The target is the Sporulation initiation factor Spo0A C-terminal domain-containing protein from Eubacteriales.

Target sequence: MAKEETKLVLFLKSIGISGRYKGFYYLKEAVFLVLQDEHCLCKVQENIYRPIAERNHVSLSSVARAIRTVCLTASTNETQLRKFFPNYSFHGTLYPKELIELAADYVRYH

Starting nanobody, numbered sequentially along the chain: QLQLQESGPGLVKPSETLSLTCTVSGGSVSEGFYYWGWIRQPPGKGLEWIGHILSIGFPNYNPSLENRVTISVDTSKNQFSLKLSSVTAADTAVYYCARYDFASSSFDHRGQGTLVTVSS

Predicted starting complex, target first:
């Protein structure tokens, strides 16, 4: 997925999420699952975190914690997020479901 | 266990379309972590990436081939395919279908390969 991965990596780096974070790699996997089936967002723990945890041989809680950490980092870059999504109502800290959905939307529509 | 098997004609005439199918067993083309694609090896040369696709679309093609190549997925048959139009002798190669892992940016499984000869 050269084009889709490239878009995602550039987006994530622009909001402060880089390869120094474990959650960077898990978030890329999460976005890919949602690109294939957006209904994964209905049950994030079972449809997103569990497959990632199994694939990476780590606990579900480790995946959840790593993604939450990168969500906090992204939240400090609200100005950049508003440039990508001017019509989105940001209400403070981004939750994992929101970040995953926004990143997938970026890959689909930008 | 995942298995990929190429099928299709081994001989194609110049100017015609090369058409191959890959049948996937022991896994699903709809799995969310993978693209499905094709590579080839011309005689005496290295491996050449042709392209890959997600089950829902998003094709990525080698720029040198992109005007002649189409990769498609049939999720109901758990298959994906290659069509390469307007072939010449330069397209003679062993063709492999393969699974691409986007996280490692590499092909992690491939079929046994099928020789396709372009000859009049």
């Amino acid at each position: 997925m050269a084009k889709e991965e490239t878009k995602l990596v550039l987006f994530l780096k622009s909001i402060g999420i880089s390869g120094r974070y474990k959650g960077f790699y898990y978030l890329k996997e999460a976005v890919f699952l949602v690109l294939q089936d957006e209904h994964c967002l209905c049950k994030v723990q079972e449809n997103i975190y569990r497959p990632i945890a199994e694939r990476n041989h780590v606990s579900l809680s480790s995946v959840a914690r790593a993604i939450r950490t990168v969500c906090l980092t992204a939240s400090t870059n609200e100005t950049q997020l508003r440039k990508f999504f001017p019509n989105y109502s940001f209400h403070g800290t981004l939750y994992p479901k929101e970040l995953i959905e926004l990143a997938a939307d970026y890959v689909r529509y930008h | 266990q995942l298995q990929l098997q190429e099928s299709g004609p081994g001989l194609v005439k110049p100017s015609e379309t090369l058409s191959l199918t890959c049948t996937v067993s022991g896994g699903s083309v709809s799995e969310g972590f993978y693209y499905w694609g094709w590579i080839r090896q011309p005689p005496g040369k290295g491996l050449e990436w042709i392209g890959h696709i997600l089950s829902i679309g998003f094709p990525n093609y080698n720029p040198s081939l992109e005007n002649r190549v189409t990769i498609s997925v049939d999720t109901s048959k758990n298959q994906f395919s290659l069509k390469l139009s307007s072939v010449t002798a330069a397209d003679t190669a062993v063709y492999y279908c393969a699974r691409y892992d986007f996280a490692s940016s590499s092909f992690d499984h491939r079929g046994q390969g099928t020789l396709v000869t372009v000859s009049s």

All structures and changes in binding described here are computed predictions, not measurements.

The binder's Ser30, in CDR1, has no contacts we can assign, because the starting design cannot be placed reliably on the target. Is the Ser30→Lys variant predicted to bind less well than that design? No, it is predicted to bind better and becomes the running best. Lys30 only grazes target Gln36, which hardly explains the gain.

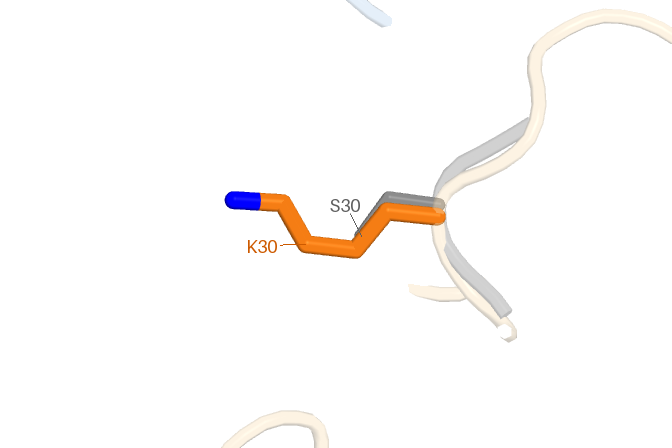
Ser30→Lys, with the old side chain gray and the new one orange; target residues, blue in close-ups, are too distant to appear. In every panel, a dashed line is a polar contact in that particular model; the text counts only contacts that most of the models share.

The binder's Tyr35, in CDR1, rests against target Ala2 and Phe32 and hydrogen-bonds to Glu4, while its Phe102, in CDR3, meets target Glu5, Lys28 and Phe32. If we swap in Tyr35→Leu/Phe102→Tyr, does the modelled hold change? Yes, it weakens greatly, and no reliable pose remains. Losing one ring or adding a hydroxyl to the other may disturb packing around target Phe32.

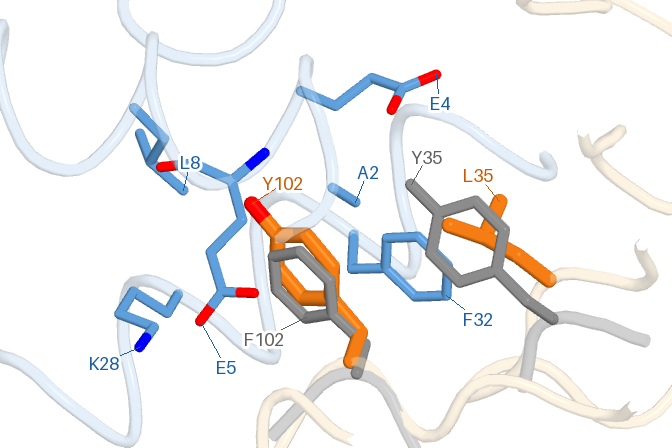
Tyr35→Leu/Phe102→Tyr near target Ala2, Glu4, Glu5, Lys28 and Phe32.

In CDR2, binder Phe58 lies against target Glu4, and binder Asn60 touches target Ala2 and Lys3, hydrogen-bonding to Glu4 and the Lys3 backbone. How does Phe58→Leu/Asn60→Asp compare with the running best? It is predicted to bind far more weakly. With no dependable pose, contacts cannot tell us why.

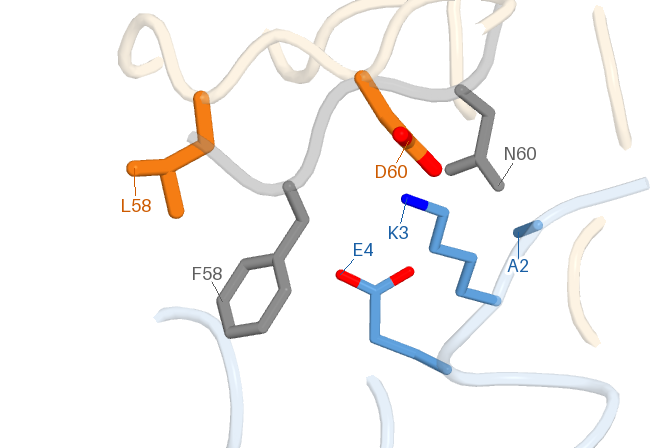
Phe58→Leu/Asn60→Asp near target Ala2, Lys3 and Glu4.

In CDR1, binder Glu31 brushes target Gln36, to which the binder's Gly32 backbone hydrogen-bonds. Does Glu31→Ser/Gly32→Glu/Phe102→Asp, which also replaces the ring against target Glu5, Lys28 and Phe32, lose or gain affinity? It loses a great deal of predicted affinity and cannot be placed with confidence. An acid may be a poor substitute for that ring, though any of the three mutations could contribute.

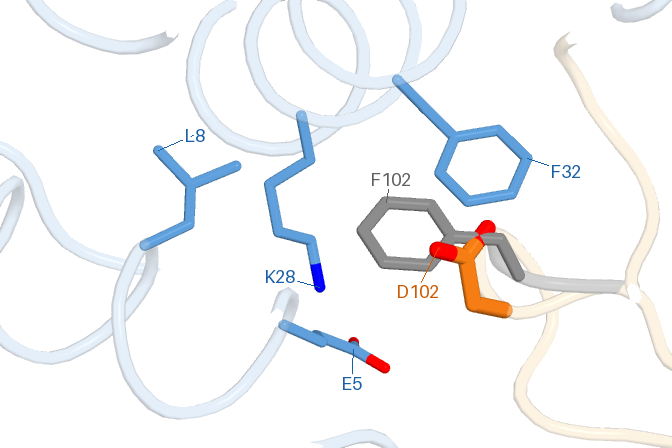
Phe102→Asp laid onto the earlier pose, near target Glu5, Leu8, Lys28 and Phe32.

Binder Ser55, in CDR2, lightly touches target Gln36, the hydrogen-bond partner of binder Gly32. Does Gly32→Ala/Ser55→Gly leave predicted binding better or worse? Far worse, with no trustworthy pose. Removing one glycine and adding another may change the shapes these loops prefer.

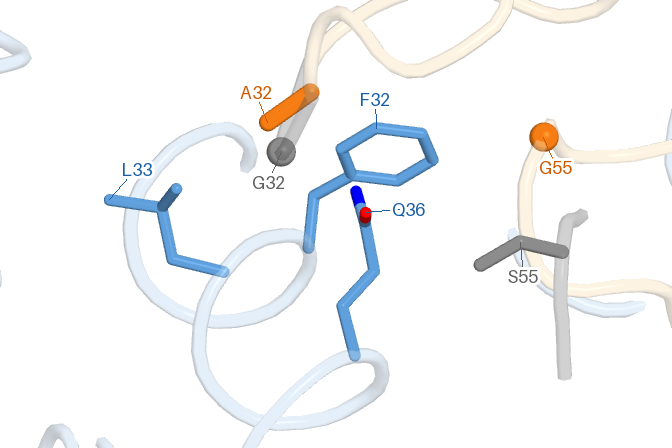
Gly32→Ala/Ser55→Gly near target Phe32, Leu33 and Gln36.

The binder's Gly32 bonds to target Gln36, and its Asn60 to target Lys3 and Glu4. Is Gly32→Lys/Asn60→Asp predicted to improve on the running best? No, it is a large step backward. No settled pose emerges to explain it, and Lys30 is still the only mutation carried forward.

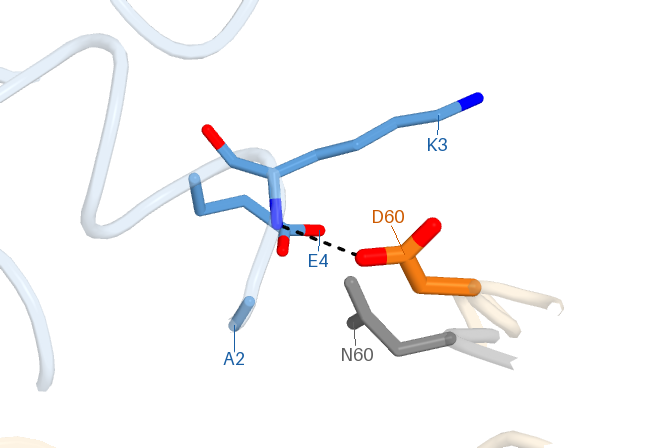
Asn60→Asp near target Ala2, Lys3 and Glu4.

Binder Ile56, in CDR2, leans on target Gln36, and binder Ala103, in CDR3, on target Glu29. Does Ile56→Gly/Ala103→Gly bind less well than the running best? No, it is predicted to bind far better, and both mutations are kept.

Gly56 just skims target Leu35 and Gln36, Gly103 has no lasting contact, and binder Ser105 loses its hydrogen bond to target Glu5. However, binder Phe33 now reaches target Phe32, and binder Leu54 and Phe58 reach target Leu35. Trimming side chains may let neighboring hydrophobic groups settle onto the target helix, though neither glycine can be credited alone.

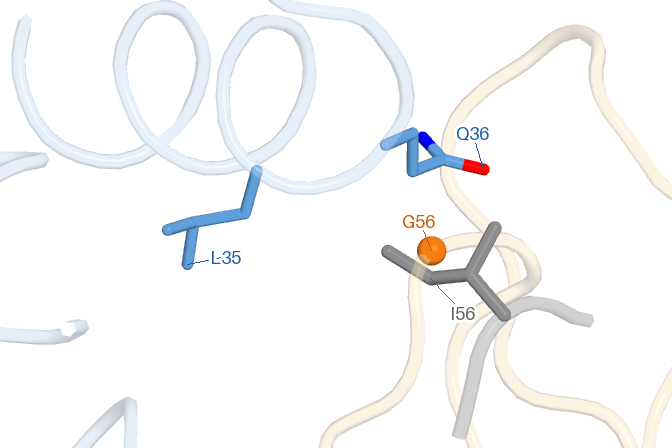
Ile56→Gly near target Leu35 and Gln36.

Binder Phe58 now spans target Glu4, Leu35 and Arg108, while binder Gly32 and Asn60 keep their earlier bonds. If we introduce Gly32→Lys/Phe58→Leu/Asn60→Asp, does the binder hold on any differently? Yes, its modelled hold is much weaker.

The pose shifts: Lys32 meets target Leu33 and Pro51, and the binder's Phe33 and Tyr34 backbones bond to target Gln36. But Leu58 keeps only target Glu4, which also loses its bond to binder Tyr35 and lies near the like-charged Asp60. Those costs may outweigh the gains in this combination.

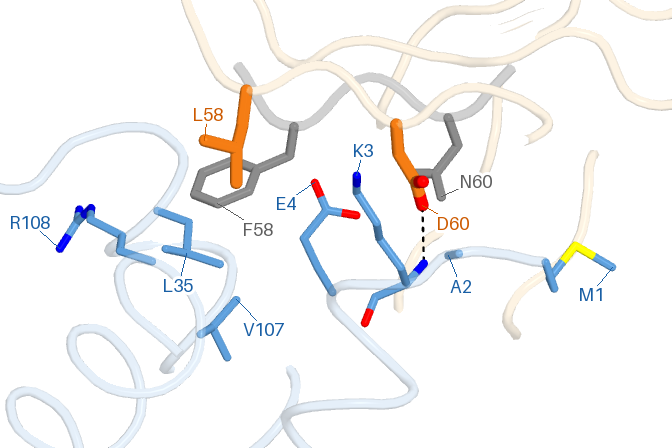
Phe58→Leu/Asn60→Asp near target Lys3, Glu4, Leu35, Val107 and Arg108.

Suppose binder Phe58 stays, and only Gly32 and Asn60 change, with their bonds to target Gln36, Lys3 and Glu4. How does Gly32→Lys/Asn60→Asp compare with the present running best? It is predicted to bind far more weakly. Lys32 again meets target Leu33 and Pro51, and Asp60 bonds to the backbone of target Ala2 and Lys3. That apparently fails to offset losses elsewhere: binder Phe33 and Leu54 leave target Phe32, and binder Tyr35 no longer bonds to target Glu4.

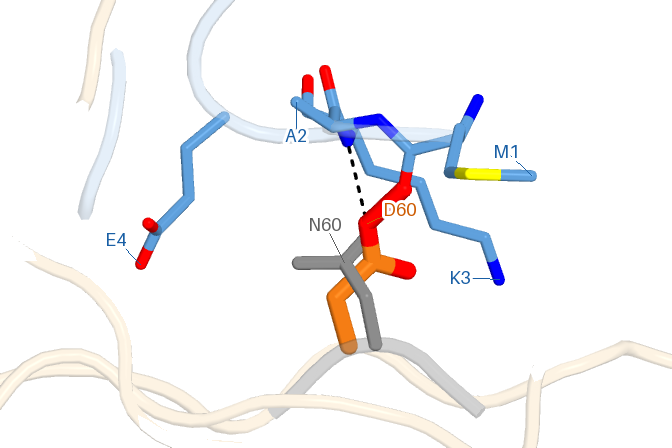
Asn60→Asp beside target Met1, Ala2, Lys3 and Glu4.

Binder Tyr100, in CDR3, has no persistent target contact, whereas Asn60 bonds to target Lys3 and Glu4. Does Asn60→Asp/Tyr100→Lys lose or gain predicted affinity? It loses affinity. Lys100 finds no steady partner either, and Asp60 merely rests on target Lys3. The missing hydrogen bonds may matter, as may reduced packing by binder Phe33 and Phe58.

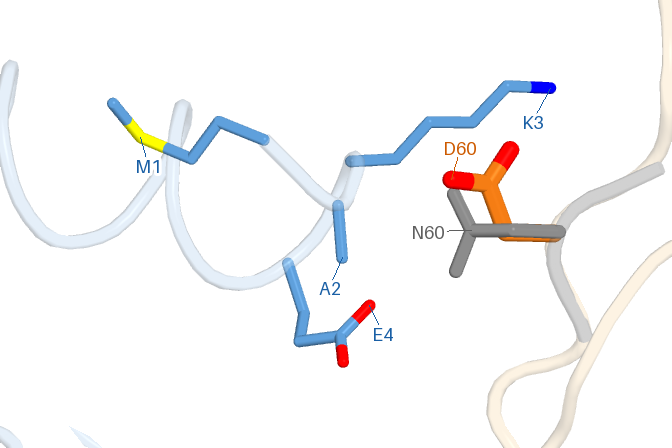
Asn60→Asp with target Met1 through Glu4.

Binder Asp101, in CDR3, forms a salt bridge with target Arg55. Does Asn60→Asp/Asp101→Glu, which also alters the partner of target Lys3 and Glu4, leave predicted binding better or worse? Worse. Glu101 preserves the bridge and Asp60 the bond to the target's Lys3 backbone, but target Glu4 loses its hydrogen bonds to binder positions 35 and 60, a plausible cost here.

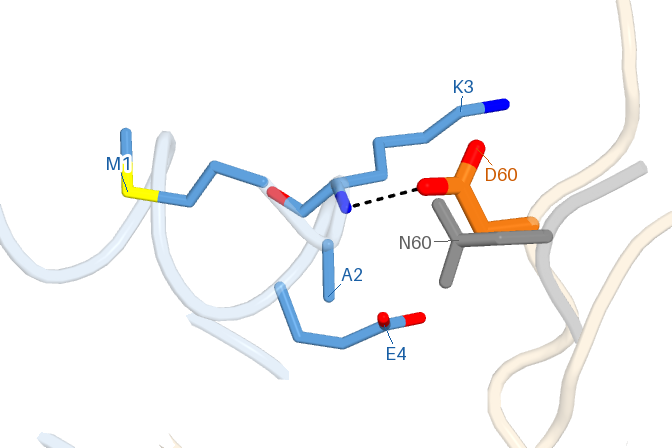
Asn60→Asp near target Met1, Ala2, Lys3 and Glu4.

Binder Ser105, in CDR3, now lacks a steady partner, while Asn60 still holds target Lys3 and Glu4. Is Asn60→Asp/Ser105→Asp a predicted improvement? No, it is a long step backward. Asp105 gains a bond to the target's Met1 backbone, but that seems too little to replace the hydrogen bonds lost at binder positions 35 and 60.

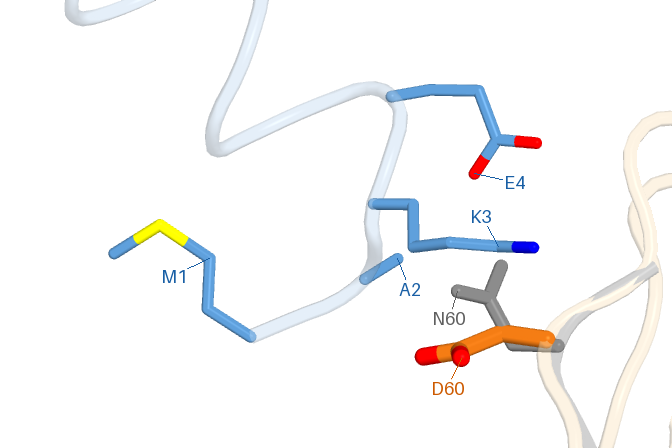
Asn60→Asp alongside target Met1 through Glu4.

Binder Leu54, in CDR2, nestles against target Phe32, Leu35 and Gln36. Binder Phe102 touches target Glu5, Lys28, Glu29 and Phe32, and its backbone bonds to Arg55. Is Leu54→Tyr/Phe102→Tyr expected to bind less well than the running best? Yes, far less well, without a reliable pose. The space around target Phe32 may not accept larger, more polar groups at one or both positions.

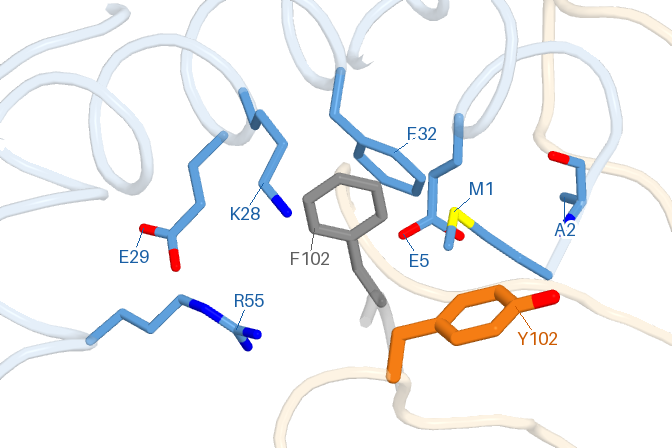
Phe102→Tyr laid onto the earlier pose, near target Glu5, Lys28, Glu29, Phe32 and Arg55.

The running best still uses Gly32 to engage target Gln36, Asn60 for target Lys3 and Glu4, and Asp101 for target Arg55. If we swap in Gly32→Lys/Asn60→Asp/Asp101→Glu, does the hold change? Yes, the binder is predicted to hold on better, and all three mutations carry forward.

Lys32 lies on target Leu33 and Pro51, Asp60 forms a salt bridge with target Lys3 despite nearby Glu4, and Glu101 retains target Arg55. The binder's Glu31, Phe33 and Tyr34 backbones gain bonds to target Gln36, although its Tyr35 loses target Ala2 and Glu4. Since this set fares poorly without either Lys32 or Glu101, the mutations appear to depend on one another. Perhaps the longer glutamate keeps its bridge while the other loops reseat.

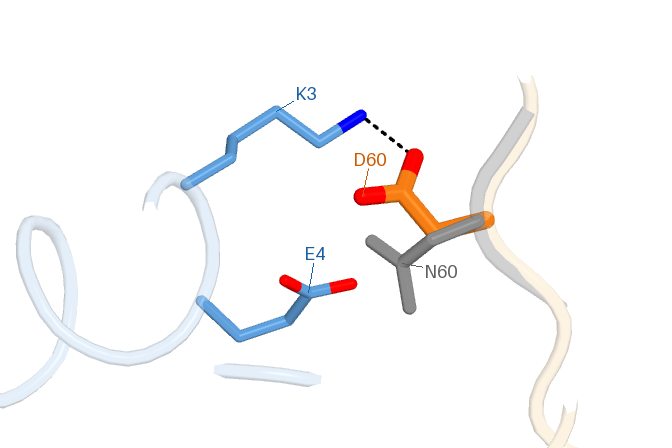
Asn60→Asp near target Lys3 and Glu4, with the old binder laid onto the new pose.

Binder Phe107, in CDR3, makes no sustained contact with the target. How does Phe107→Tyr compare with the running best? It is predicted to bind about equally and is not adopted. Tyr107 also lacks a steady partner, so its hydroxyl probably adds nothing to the interface.

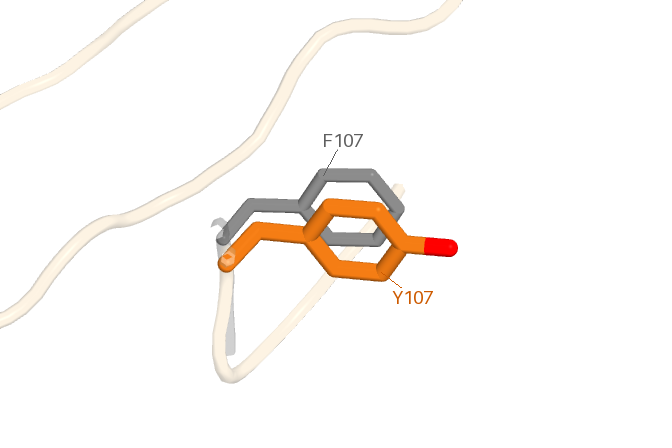
Phe107→Tyr, with no target residue near enough to draw.

Binder Phe102 now sits against target Lys28, Glu29 and Phe32, with its backbone bonded to Arg55. Does Phe102→Trp lose or gain affinity? It loses predicted affinity. Trp102 keeps target Phe32 and Arg55 but trades Lys28 and Glu29 for Leu33. Bonds to target Gln36 move from binder Phe33 and Tyr34 to Lys30 and Ser55, and binder Tyr35 leaves target Phe32. The larger ring seems to push CDR1 out of place.

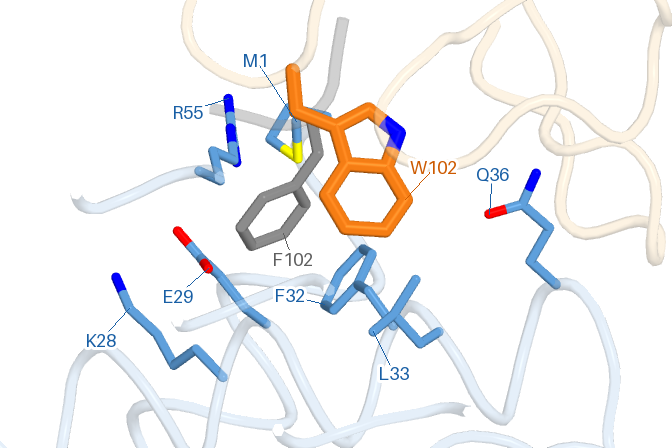
Phe102→Trp near target Lys28, Glu29, Phe32, Leu33 and Arg55.

In CDR2, binder Phe58 covers target Glu4, Leu35, Val107 and Arg108, while its neighbor Pro59 has no regular contact. Does Phe58→Leu/Pro59→Ala leave predicted binding better or worse? Better, and this becomes the running best. Leu58 keeps only target Leu35, Ala59 grazes target Glu4, and binder Leu54 lets go of target Gln36. These contacts do not explain the gain. Removing proline may relax the loop, but this round does not isolate that effect.

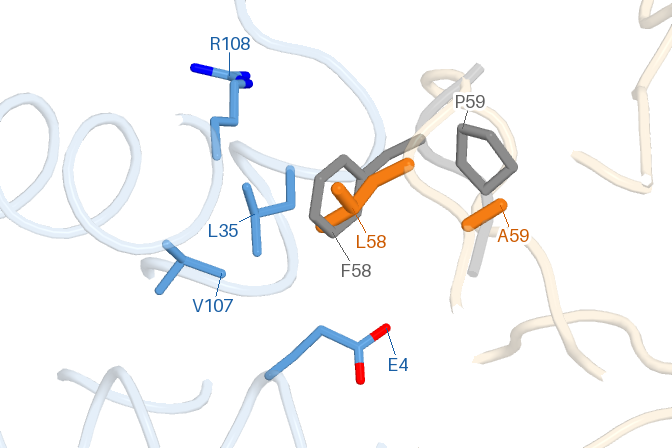
Phe58→Leu/Pro59→Ala near target Glu4, Leu35, Val107 and Arg108.

Binder Gly56 now bonds backbone to backbone with target Gln36, and binder Ala59 brushes target Glu4. Is Gly56→Leu/Ala59→His a predicted improvement? No, it is a step backward. Leu56 has no stable contact and His59 only skims target Lys3 and Glu4. Other CDR2 residues gain contacts, but binder Glu31 and His52 lose their bonds to target Gln36 and Met1, respectively. A side chain at position 56 may hinder the backbone's close approach.

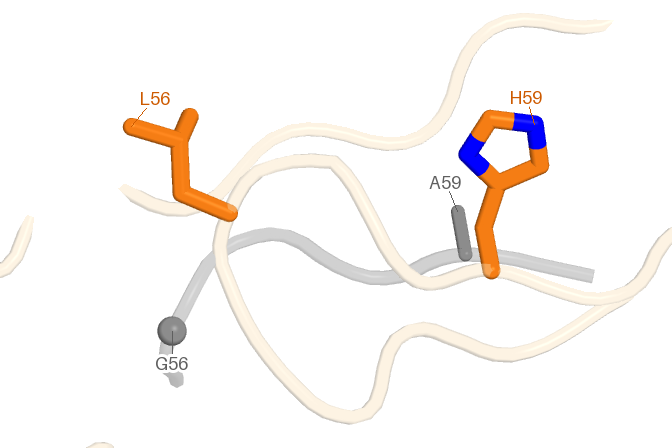
Gly56→Leu/Ala59→His, with the old binder laid onto the new pose and no target residue near enough to draw.

The best design overall carries Ser30→Lys/Gly32→Lys/Ile56→Gly/Phe58→Leu/Pro59→Ala/Asn60→Asp/Asp101→Glu/Ala103→Gly. It has a confidently modelled interface and is predicted to bind far better than the start.

Final sequence: QLQLQESGPGLVKPSETLSLTCTVSGGSVKEKFYYWGWIRQPPGKGLEWIGHILSGGLADYNPSLENRVTISVDTSKNQFSLKLSSVTAADTAVYYCARYEFGSSSFDHRGQGTLVTVSS

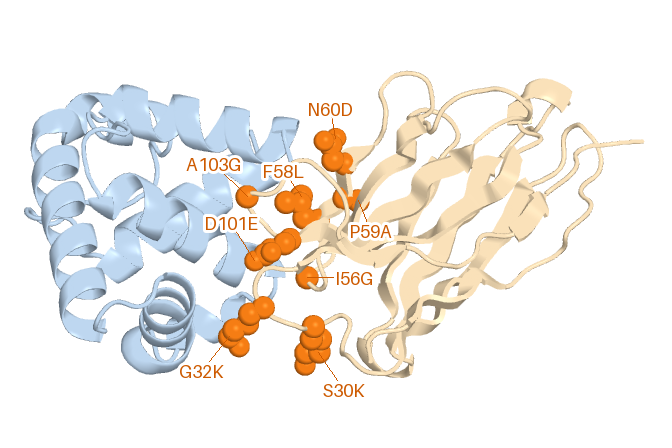
The final complex, with the target pale blue, the binder pale orange and side chains changed from the start as orange spheres.

For this target, the predictions favor hydrophobic cover over the helix bearing Phe32, Leu33 and Leu35. The binder supplies it with rings at Phe33, Tyr35 and Phe102, leucines at 54 and 58, and the long side chain of Lys32. They also favor loops that bring their backbones to target Gln36, as binder positions 31, 33, 34 and 56 do. Glycines at 56 and 103, introduced together, give the clearest gain.

Around that core, the favored binder has an acid at 101 for target Arg55 and a hydrogen-bonding His52 for target Met1 and Glu4. Binder Asp60, beside target Lys3 and Glu4, is favored only together with both Lys32 and Glu101, so these are best treated as a set. The predictions argue against tryptophan at binder position 102. Less certainly, because the mutations come in combinations, they also argue against tyrosine or aspartate there, bulky side chains at 56, tyrosine at 54 and giving up the ring at 35.